Client: A lone histidine sits among lysines, arginines and hydrophobic side chains on the strands that form this site. The target is a CopC domain-containing protein from Hyphomicrobiales, and the binder is a nanobody.

Target: MKIKTILLGGLTVLFSTFASLAHSPMKSTSPENEAMLDAEPEMLHLNFAKPARVLKVVMTHSTADASHETRVEIPTKDAVEEMHLTPEFMGEGTYKVEWRALGEDGHVIKGDFTFDVAG

Starting nanobody: QVQLQESGGGLVQPGGSLRLSCAASGFTINDYAMYWVRQAPEKGLEWVSTIVDGTDTTYYADSVKGRFTVSRDNAKNTLYLQMNSLKPEDAAQYYCAKDDESKKRSTFAYRGQGTQVTVSS

This is the structural model for those sequences.
């Protein structure tokens, strides 16, 4: 069912309705994984299942001609259940966000999500 | 082949200091998150410290924060742990570990044989 996630930009914040329930350290993201957006989002939102210390976030913007990788600034070293990030978005194209965090037990946990921005 | 060799352990009195080294081969340590972990008798592995790949950003377990400092020397491909103000509860086998990028959750399986730290009067 493809059209649902291409809703109006006015309802751009959509919780993942198909998030994996078991074994997932990331409860949800905004944009939702594989979201198709009419405009750049205002921010990235990482919502962890348990408090985590964010170590690294890399955002890759891709178009037909080029790609550009940005190491996103992390605003705190503290363990948090959610983190809001405001990288510079680069317009239309495909974005891949790869994240790494340190769980409370010291293990690194990793994941990624994607979204598209229409031109 | 990934290899890690810890050294620098020994016997020290409470309040003393030690510097552990971890010589790495088969990979470039700056390309991976690196860990120090420790294991006391009859206990599981306990995370001690992390240094983030490609940066000097470091994290510490609450039990060692302010007393221990992790660092790396990229030219020598070596990780260090400076341990100050040592306490009896710091006594353990200490391992350095390399992050396993193939797993969504790291394990500490890529580690050396460890080096023993003993704290007693």
């Amino acid at each position: 069912m493809k059209i649902k996630t291409i809703l109006l930009g006015g309802l751009t914040v959509l919780f993942s309705t198909f998030a994996s329930l078991a074994h997932s350290p990331m409860k949800s993201t905004s944009p939702e994984n594989e979201a198709m957006l009419d405009a750049e989002p205002e921010m990235l939102h990482l919502n962890f299942a348990k408090p985590a210390r964010v170590l690294k976030v890399v955002m890759t913007h891709s178009t037909a001609d080029a790609s550009h990788e940005t190491r996103v600034e992390i605003p705190t070293k503290d363990a948090v259940e959610e983190m809001h990030l405001t990288p510079e978005f680069m317009g239309e194209g495909t974005y891949k966000v790869e994240w790494r965090a340190l769980g409370e037990d010291g293990h690194v946990i990793k994941g990624d999500f994607t979204f598209d921005v229409a031109g | 082949q990934v290899q890690l060799q810890e050294s620098g352990g020994g016997l020290v009195q409470p309040g003393g200091s030690l510097r552990l080294s971890c010589a790495a081969s088969g990979f470039t340590i700056n390309d991976y998150a690196m860990y120090w972990v420790r294991q006391a008798p009859e206990k599981g592995l306990e995370w001690v410290s992390t240094i983030v790949d490609g940066t000097d950003t470091t994290y510490y377990a609450d039990s060692v924060k302010g007393r221990f400092t992790v660092s790396r020397d990229n030219a020598k491909n070596t990780l260090y742990l400076q341990m100050n103000s040592l306490k009896p509860e710091d006594a353990a086998q200490y391992y350095c570990a390399k992050d396993d990028e193939s797993k969504k959750r790291s394990t500490f399986a890529y580690r050396g044989q460890g080096t023993q730290v003993t704290v007693s009067s």

Consultant: All the structures and outcomes here are computed, not measured. Numbering runs sequentially along each chain and follows no antibody scheme. Every swap is in the binder.

Client: Where does a mutant with Ala33 to Glu in CDR1 and Tyr59 to Phe in CDR2 land relative to the start?

Consultant: Far above it in the predictions, so it becomes the running best. Ala33 has no steady contact, whereas Glu33 forms salt bridges with target Lys56 and Arg100. Binder Asp53 trades target Arg100 for Arg71. Phe59 gives up a hydrogen bond to the target's Val54 backbone, still lies against Leu55 and Lys77, and adds Arg53. An acid suits this basic patch, but neither swap can take the credit alone.

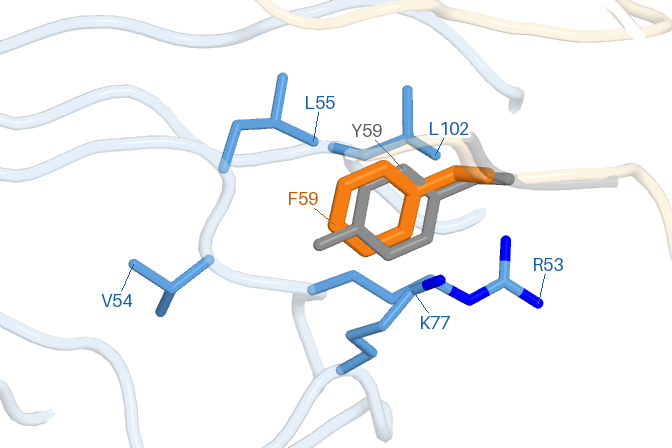
Tyr59 to Phe, with the old side chain gray, the new one orange, and target Arg53, Val54, Leu55, Lys77 and Leu102 blue. Throughout, dashed lines are the polar contacts of just the one model drawn; only those that persist from model to model count as bonds in the text.

Client: Weaker or stronger: the binder with Asp53 to Arg in CDR2 and Asp99 to Glu in CDR3?

Consultant: Much weaker, as predicted. Asp53 pairs with target Lys56 and Arg71, while an arginine loses those partners and brings positive charge near target Arg100. Glu99 keeps the bridge to target Lys110 and adds Arg100, so the charge reversal is the likelier cause.

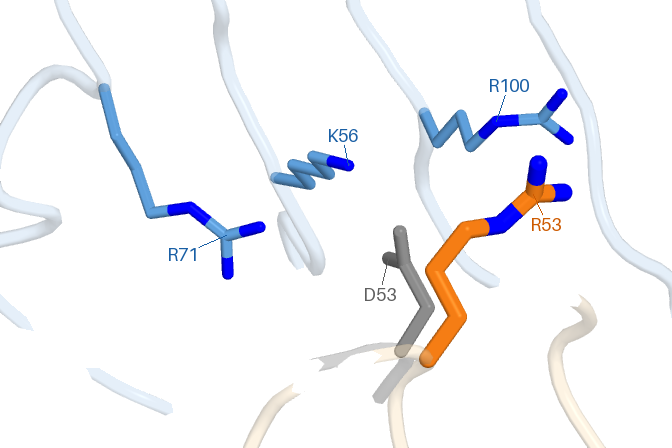
Asp53 to Arg, with target Lys56, Arg71 and Arg100.

Client: Imagine the running best with only Phe59 to Ala. How would its affinity compare?

Consultant: Predicted affinity is far lower. The ring rests on target Arg53, Leu55 and Lys77, but alanine only grazes Leu55 and Leu102. The backbone hydrogen bond from binder Thr58 to target Lys77 also goes. A methyl group seems too small to cover this surface.

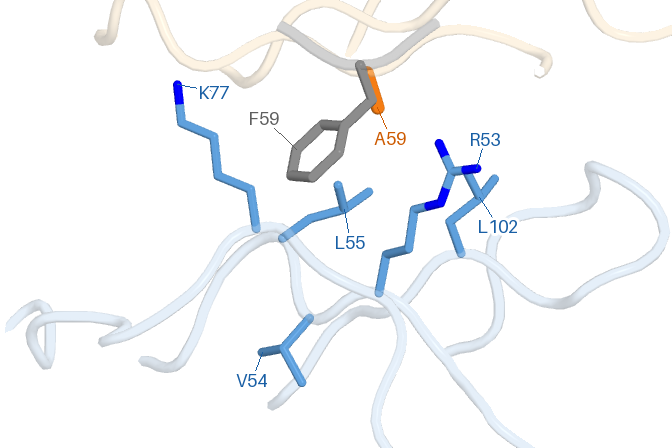
Phe59 to Ala, with target Arg53, Leu55, Lys77 and Leu102.

Client: Where does Glu33 to Ile with Phe59 to Tyr land?

Consultant: About on par in the predictions, so the running best stays. Ile33 cannot form salt bridges but still leans on target Arg100. Tyr59 keeps the ring contacts and regains the hydrogen bond to target Val54. This mutant differs from the start only at position 33, which suggests that reaching Arg100 helps even without a charge.

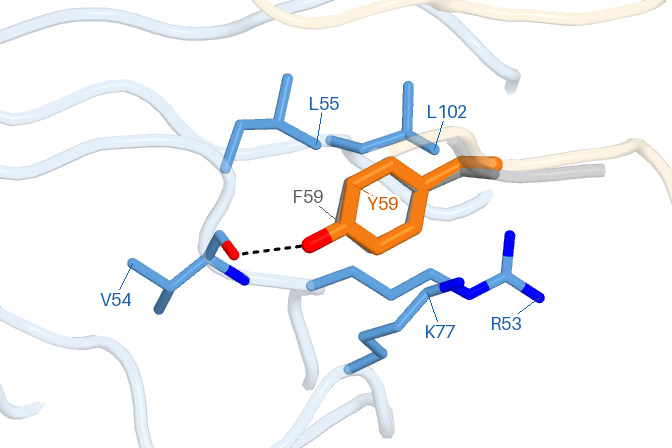
Phe59 to Tyr, with target Arg53, Val54, Leu55 and Lys77.

Client: Is Thr57 to Asp, in CDR2, weaker or stronger?

Consultant: Neither, by prediction, and it is not kept. Threonine and aspartate alike only brush target Lys77. An acid near a lysine apparently adds little when no salt bridge forms.

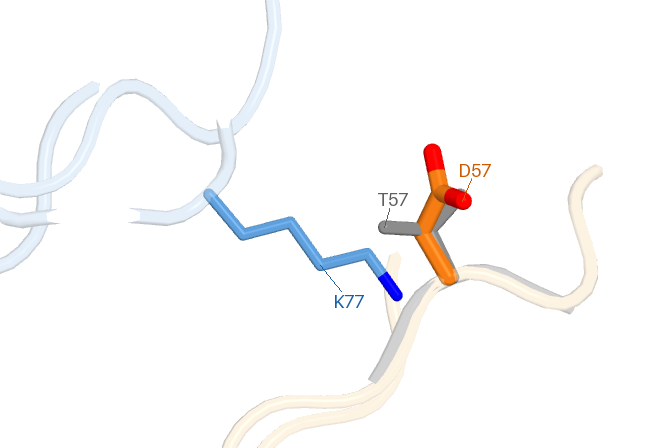
Thr57 to Asp, with target Lys77.

Client: Suppose the only differences are Tyr35 to Phe in CDR1 and Phe59 to Glu. What happens to affinity?

Consultant: It is expected to fall sharply. Phe35 touches target Val108 as the tyrosine does. Glu59 bridges to target Arg53 and meets Leu102, but leaves Leu55 and Lys77, while binder Asp62 loses its own bridge to that arginine. Giving up the ring at 59 probably costs more than the new charge pair returns.

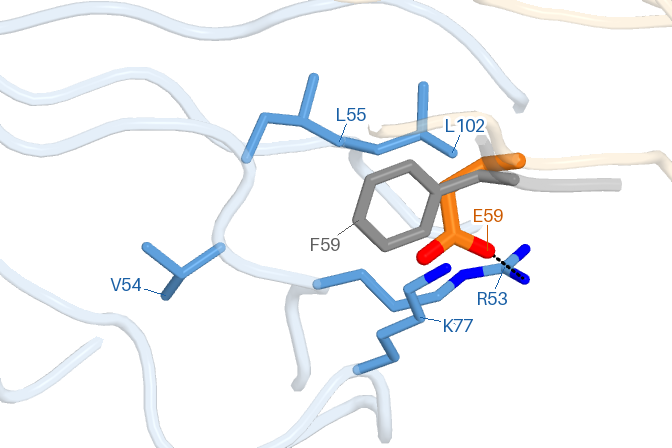
Phe59 to Glu, with target Arg53, Leu55, Lys77 and Leu102.

Client: Where does the mutant with Glu33 to Tyr and Phe59 to Leu stand against the running best?

Consultant: Far below it in the predictions. The swaps remove the acid that pairs with target Lys56 and Arg100 and the ring that covers target Leu55. The mutant cannot be placed reliably on the target, so there are no new contacts to interpret.

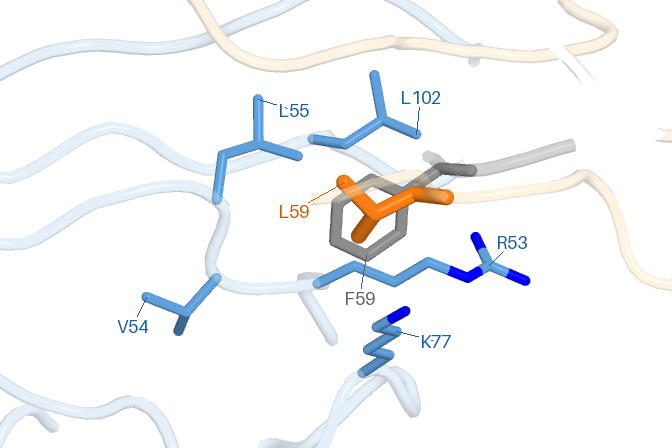
Phe59 to Leu, with target Arg53, Leu55, Lys77 and Leu102.

Client: Weaker or stronger with Thr107 to Lys, in CDR3?

Consultant: Predicted stronger, and it becomes the running best. Thr107 has no lasting contact, whereas Lys107 lies along target Gly106 and His107 and hydrogen-bonds to the backbone of target Asp105. Its length probably supplies the reach. Other contacts rearrange too: binder Tyr35 and Thr50 meet target Leu55, and framework Trp47 exchanges target Gly106 for Arg53.

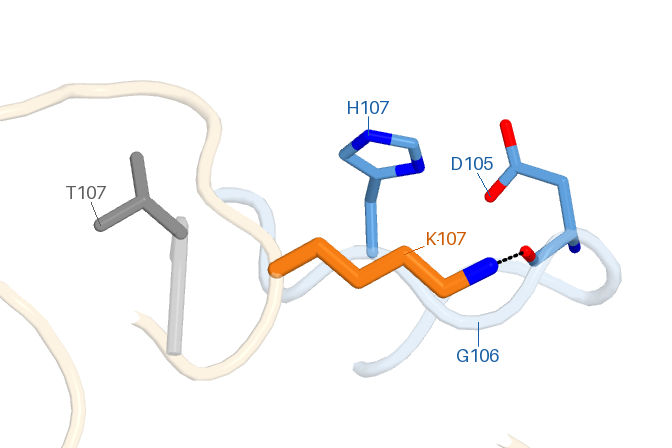
Thr107 to Lys, with target Asp105, Gly106 and His107.

Client: Picture that design with Tyr35 to Lys and Phe59 to Leu. How would affinity compare?

Consultant: Computed affinity is far lower, and no trustworthy binding arrangement emerges. In the running best, Tyr35 covers target Leu55 and Val108, and Phe59 also covers Leu55. Losing the rings and putting a charge by that hydrophobic patch could both hurt.

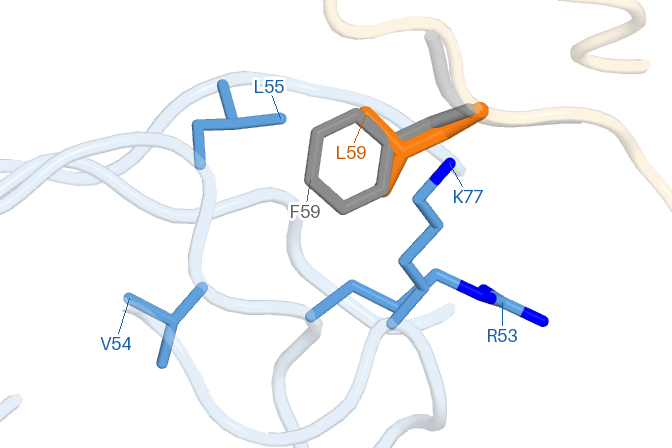
Phe59 to Leu, with target Arg53, Val54, Leu55 and Lys77.

Client: Where do Arg105 to Tyr and Lys107 to Gly, both in CDR3, put the binder?

Consultant: Below the running best, by prediction. Tyr105 stays against target His107 and Ile109, but hydrogen bonds to target Asp105 and His107 replace the arginine's salt bridge with Asp105. Gly107 loses the lysine's hydrogen bond and hardly reaches target His107. Either loss could account for the drop.

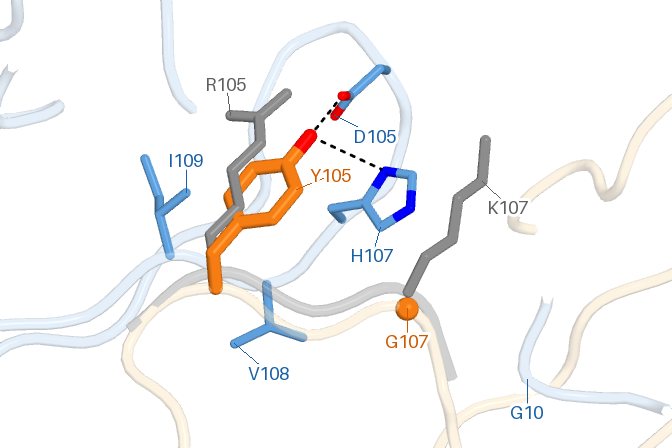
Arg105 to Tyr and Lys107 to Gly, with the old binder laid onto the new pose, beside target Asp105, His107, Val108 and Ile109.

Client: Weaker or stronger: Glu33 to Trp together with Val52 to Tyr in CDR2?

Consultant: Predicted to be much weaker. Glu33's bridges to target Lys56 and Arg100 are no longer possible, and Val52, which only skims target Leu55, Lys56 and Arg71, becomes much bulkier. Crowding is plausible, but the mutant's placement is too uncertain to show it.

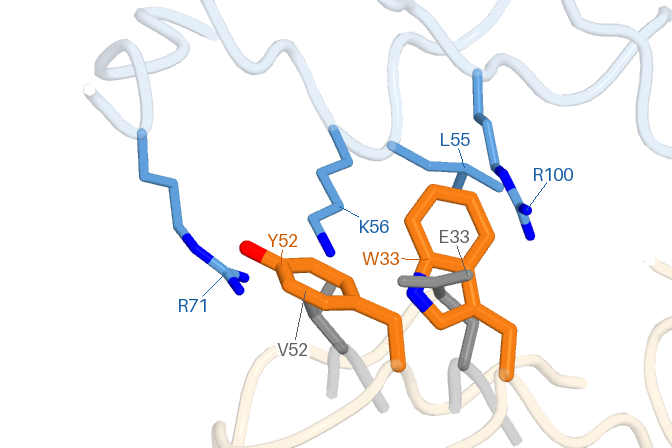
Glu33 to Trp and Val52 to Tyr, with target Leu55, Lys56, Arg71 and Arg100.

Client: Imagine changing only Ser106 to Tyr and Ala109 to Pro, both in CDR3. How would affinity compare?

Consultant: Predicted affinity is higher, and both swaps join the running best. Tyr106 keeps the serine's backbone pairing with target Val108 and also settles against that valine. Neither alanine nor proline at 109 holds a target contact, though proline may stiffen the loop. Binder Asp99 takes over from Glu101 in bridging to target Arg100. The gain could come from either swap.

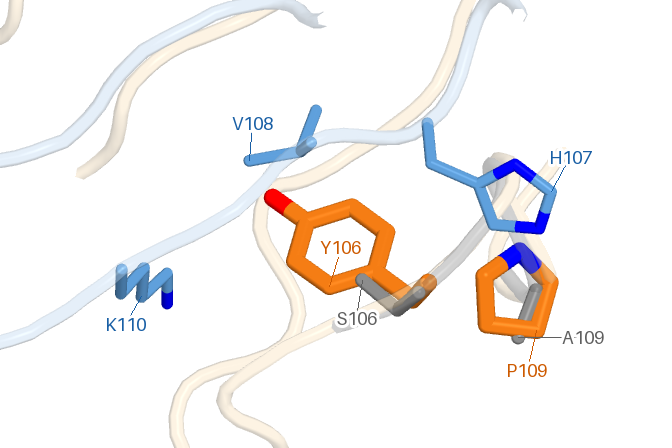
Ser106 to Tyr and Ala109 to Pro, with target His107, Val108 and Lys110.

Client: Where does Phe59 to Tyr with Lys107 to Thr land?

Consultant: Far below the running best, as modelled. Tyr59 keeps the ring contacts and adds hydrogen bonds to the backbone of target Val54 and Leu55. Thr107 still touches target His107 but loses Gly106 and Asp105. The earlier single swap at 107 points to the lost lysine, although the contacts do not fully explain so large a fall.

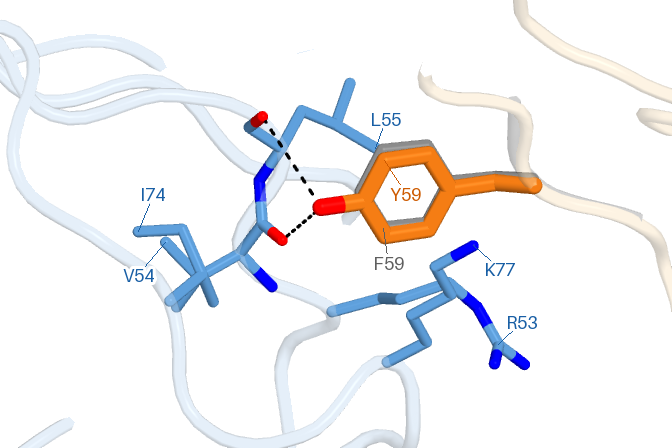
Phe59 to Tyr, with target Arg53, Val54, Leu55, Ile74 and Lys77.

Client: Is the binder weaker or stronger with Tyr35 to Val alone?

Consultant: Much weaker in the prediction. Tyr35 rests on target Val108, while valine finds no steady partner. The binder shifts, and its Glu33 loses the bridge to target Lys56 and its close fit against Arg100. The ring may therefore help position the wider interface.

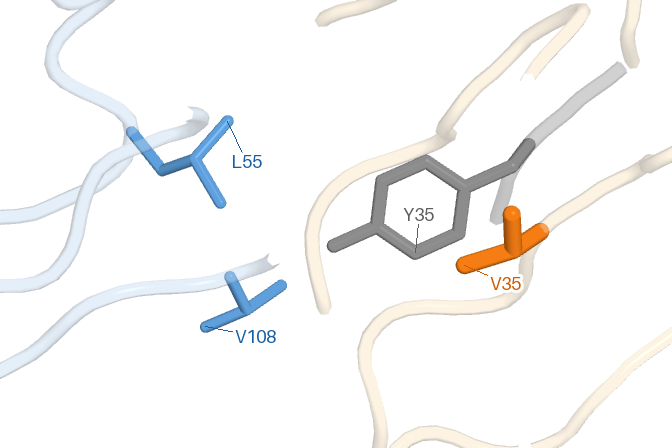
Tyr35 to Val, with target Leu55 and Val108.

Client: Take the running best with Tyr35 to Arg and Tyr106 to Glu. What becomes of affinity?

Consultant: It is predicted to be far lower. Arg35 only grazes target Gly106 and Val108, and Glu106 loses all steady contact, including the backbone pairing with Val108. Binder Glu33 again parts from target Lys56. Charged side chains look like poor substitutes for rings around this valine.

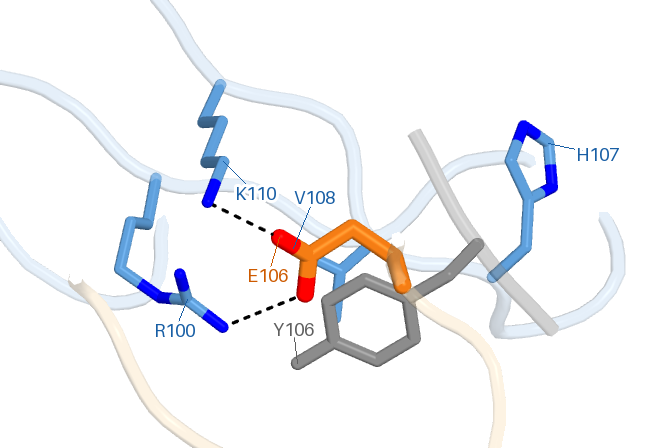
Tyr106 to Glu, with target Arg100, His107, Val108 and Lys110.

Client: Where does Phe59 to Val land relative to the running best?

Consultant: Below it, by prediction. Valine still meets target Arg53, Leu55 and Lys77, so the partners alone do not explain the loss. It probably covers them less fully than a ring does, which would also fit the larger drop with alanine.

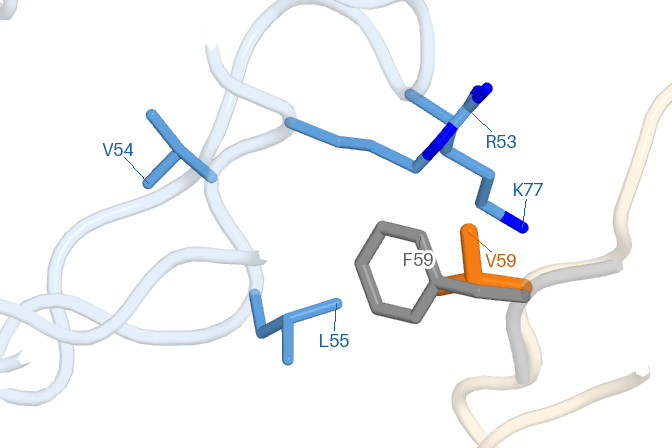
Phe59 to Val, with target Arg53, Val54, Leu55 and Lys77.

Client: Weaker or stronger: Tyr35 to Ile with Lys104 to Val in CDR3?

Consultant: Much weaker, as computed. Ile35 scarcely reaches target Val108. Lys104 pairs backbones with target Lys110 and bridges to Asp112, while Val104 does neither. Binder Asp53 also lets go of target Arg71. Both swaps remove contacts, so their shares cannot be separated.

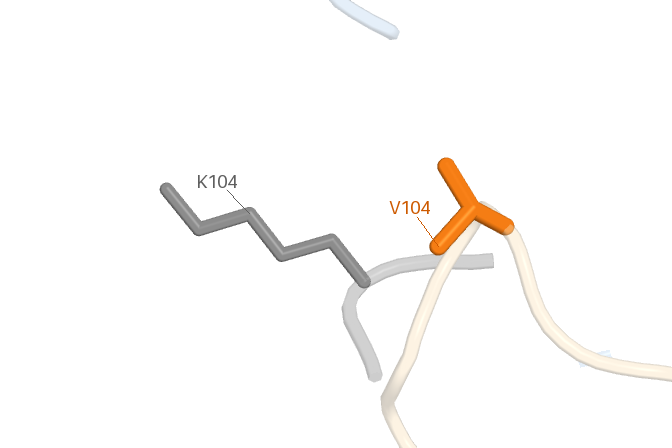
Lys104 to Val, with the old binder laid onto the new pose and no target residue near enough to draw.

Client: Which design is best overall?

Consultant: The one carrying Ala33 to Glu, Tyr59 to Phe, Ser106 to Tyr, Thr107 to Lys and Ala109 to Pro. It is predicted to be far better than the start, and its interface is modelled with confidence.

Final nanobody: QVQLQESGGGLVQPGGSLRLSCAASGFTINDYEMYWVRQAPEKGLEWVSTIVDGTDTTFYADSVKGRFTVSRDNAKNTLYLQMNSLKPEDAAQYYCAKDDESKKRYKFPYRGQGTQVTVSS

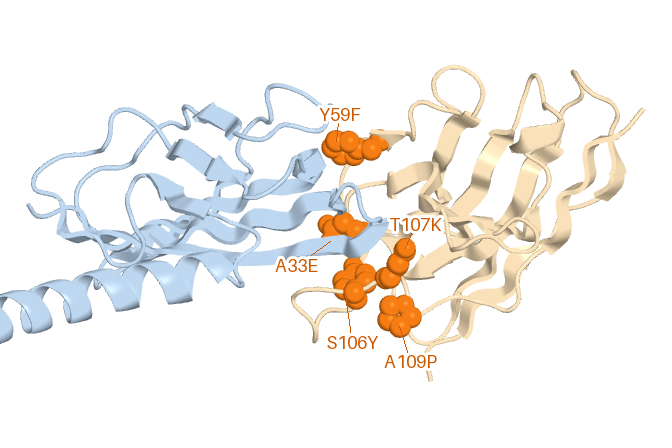
The whole final complex, with the target pale blue, the binder pale orange and the side chains that differ from the start as orange spheres.

Client: What does this target want from a binder?

Consultant: The predictions favor rings over its hydrophobic surface: binder Phe59 against target Leu55, Arg53 and Lys77, and binder Tyr35 against target Val108. Single swaps support both. Binder Tyr106 also covers that valine, though its gain comes together with Pro109.

They favor acids at binder positions 33, 53 and 99, facing target Lys56, Arg71, Arg100 and Lys110, although isoleucine at 33 does about as well alongside Tyr59. In CDR3, they favor backbone pairing with target Val108 and Lys110, plus long basic side chains: binder Lys104 toward target Asp112, and binder Arg105 and Lys107 toward target Asp105 and His107. Of these, only Lys107 has its benefit shown in isolation.

The predictions argue against small side chains at binder 35 and 59. On the less direct evidence of paired swaps, they also argue against charges at those positions or an acid at 106, a positive charge at 53, and bulky rings at 33.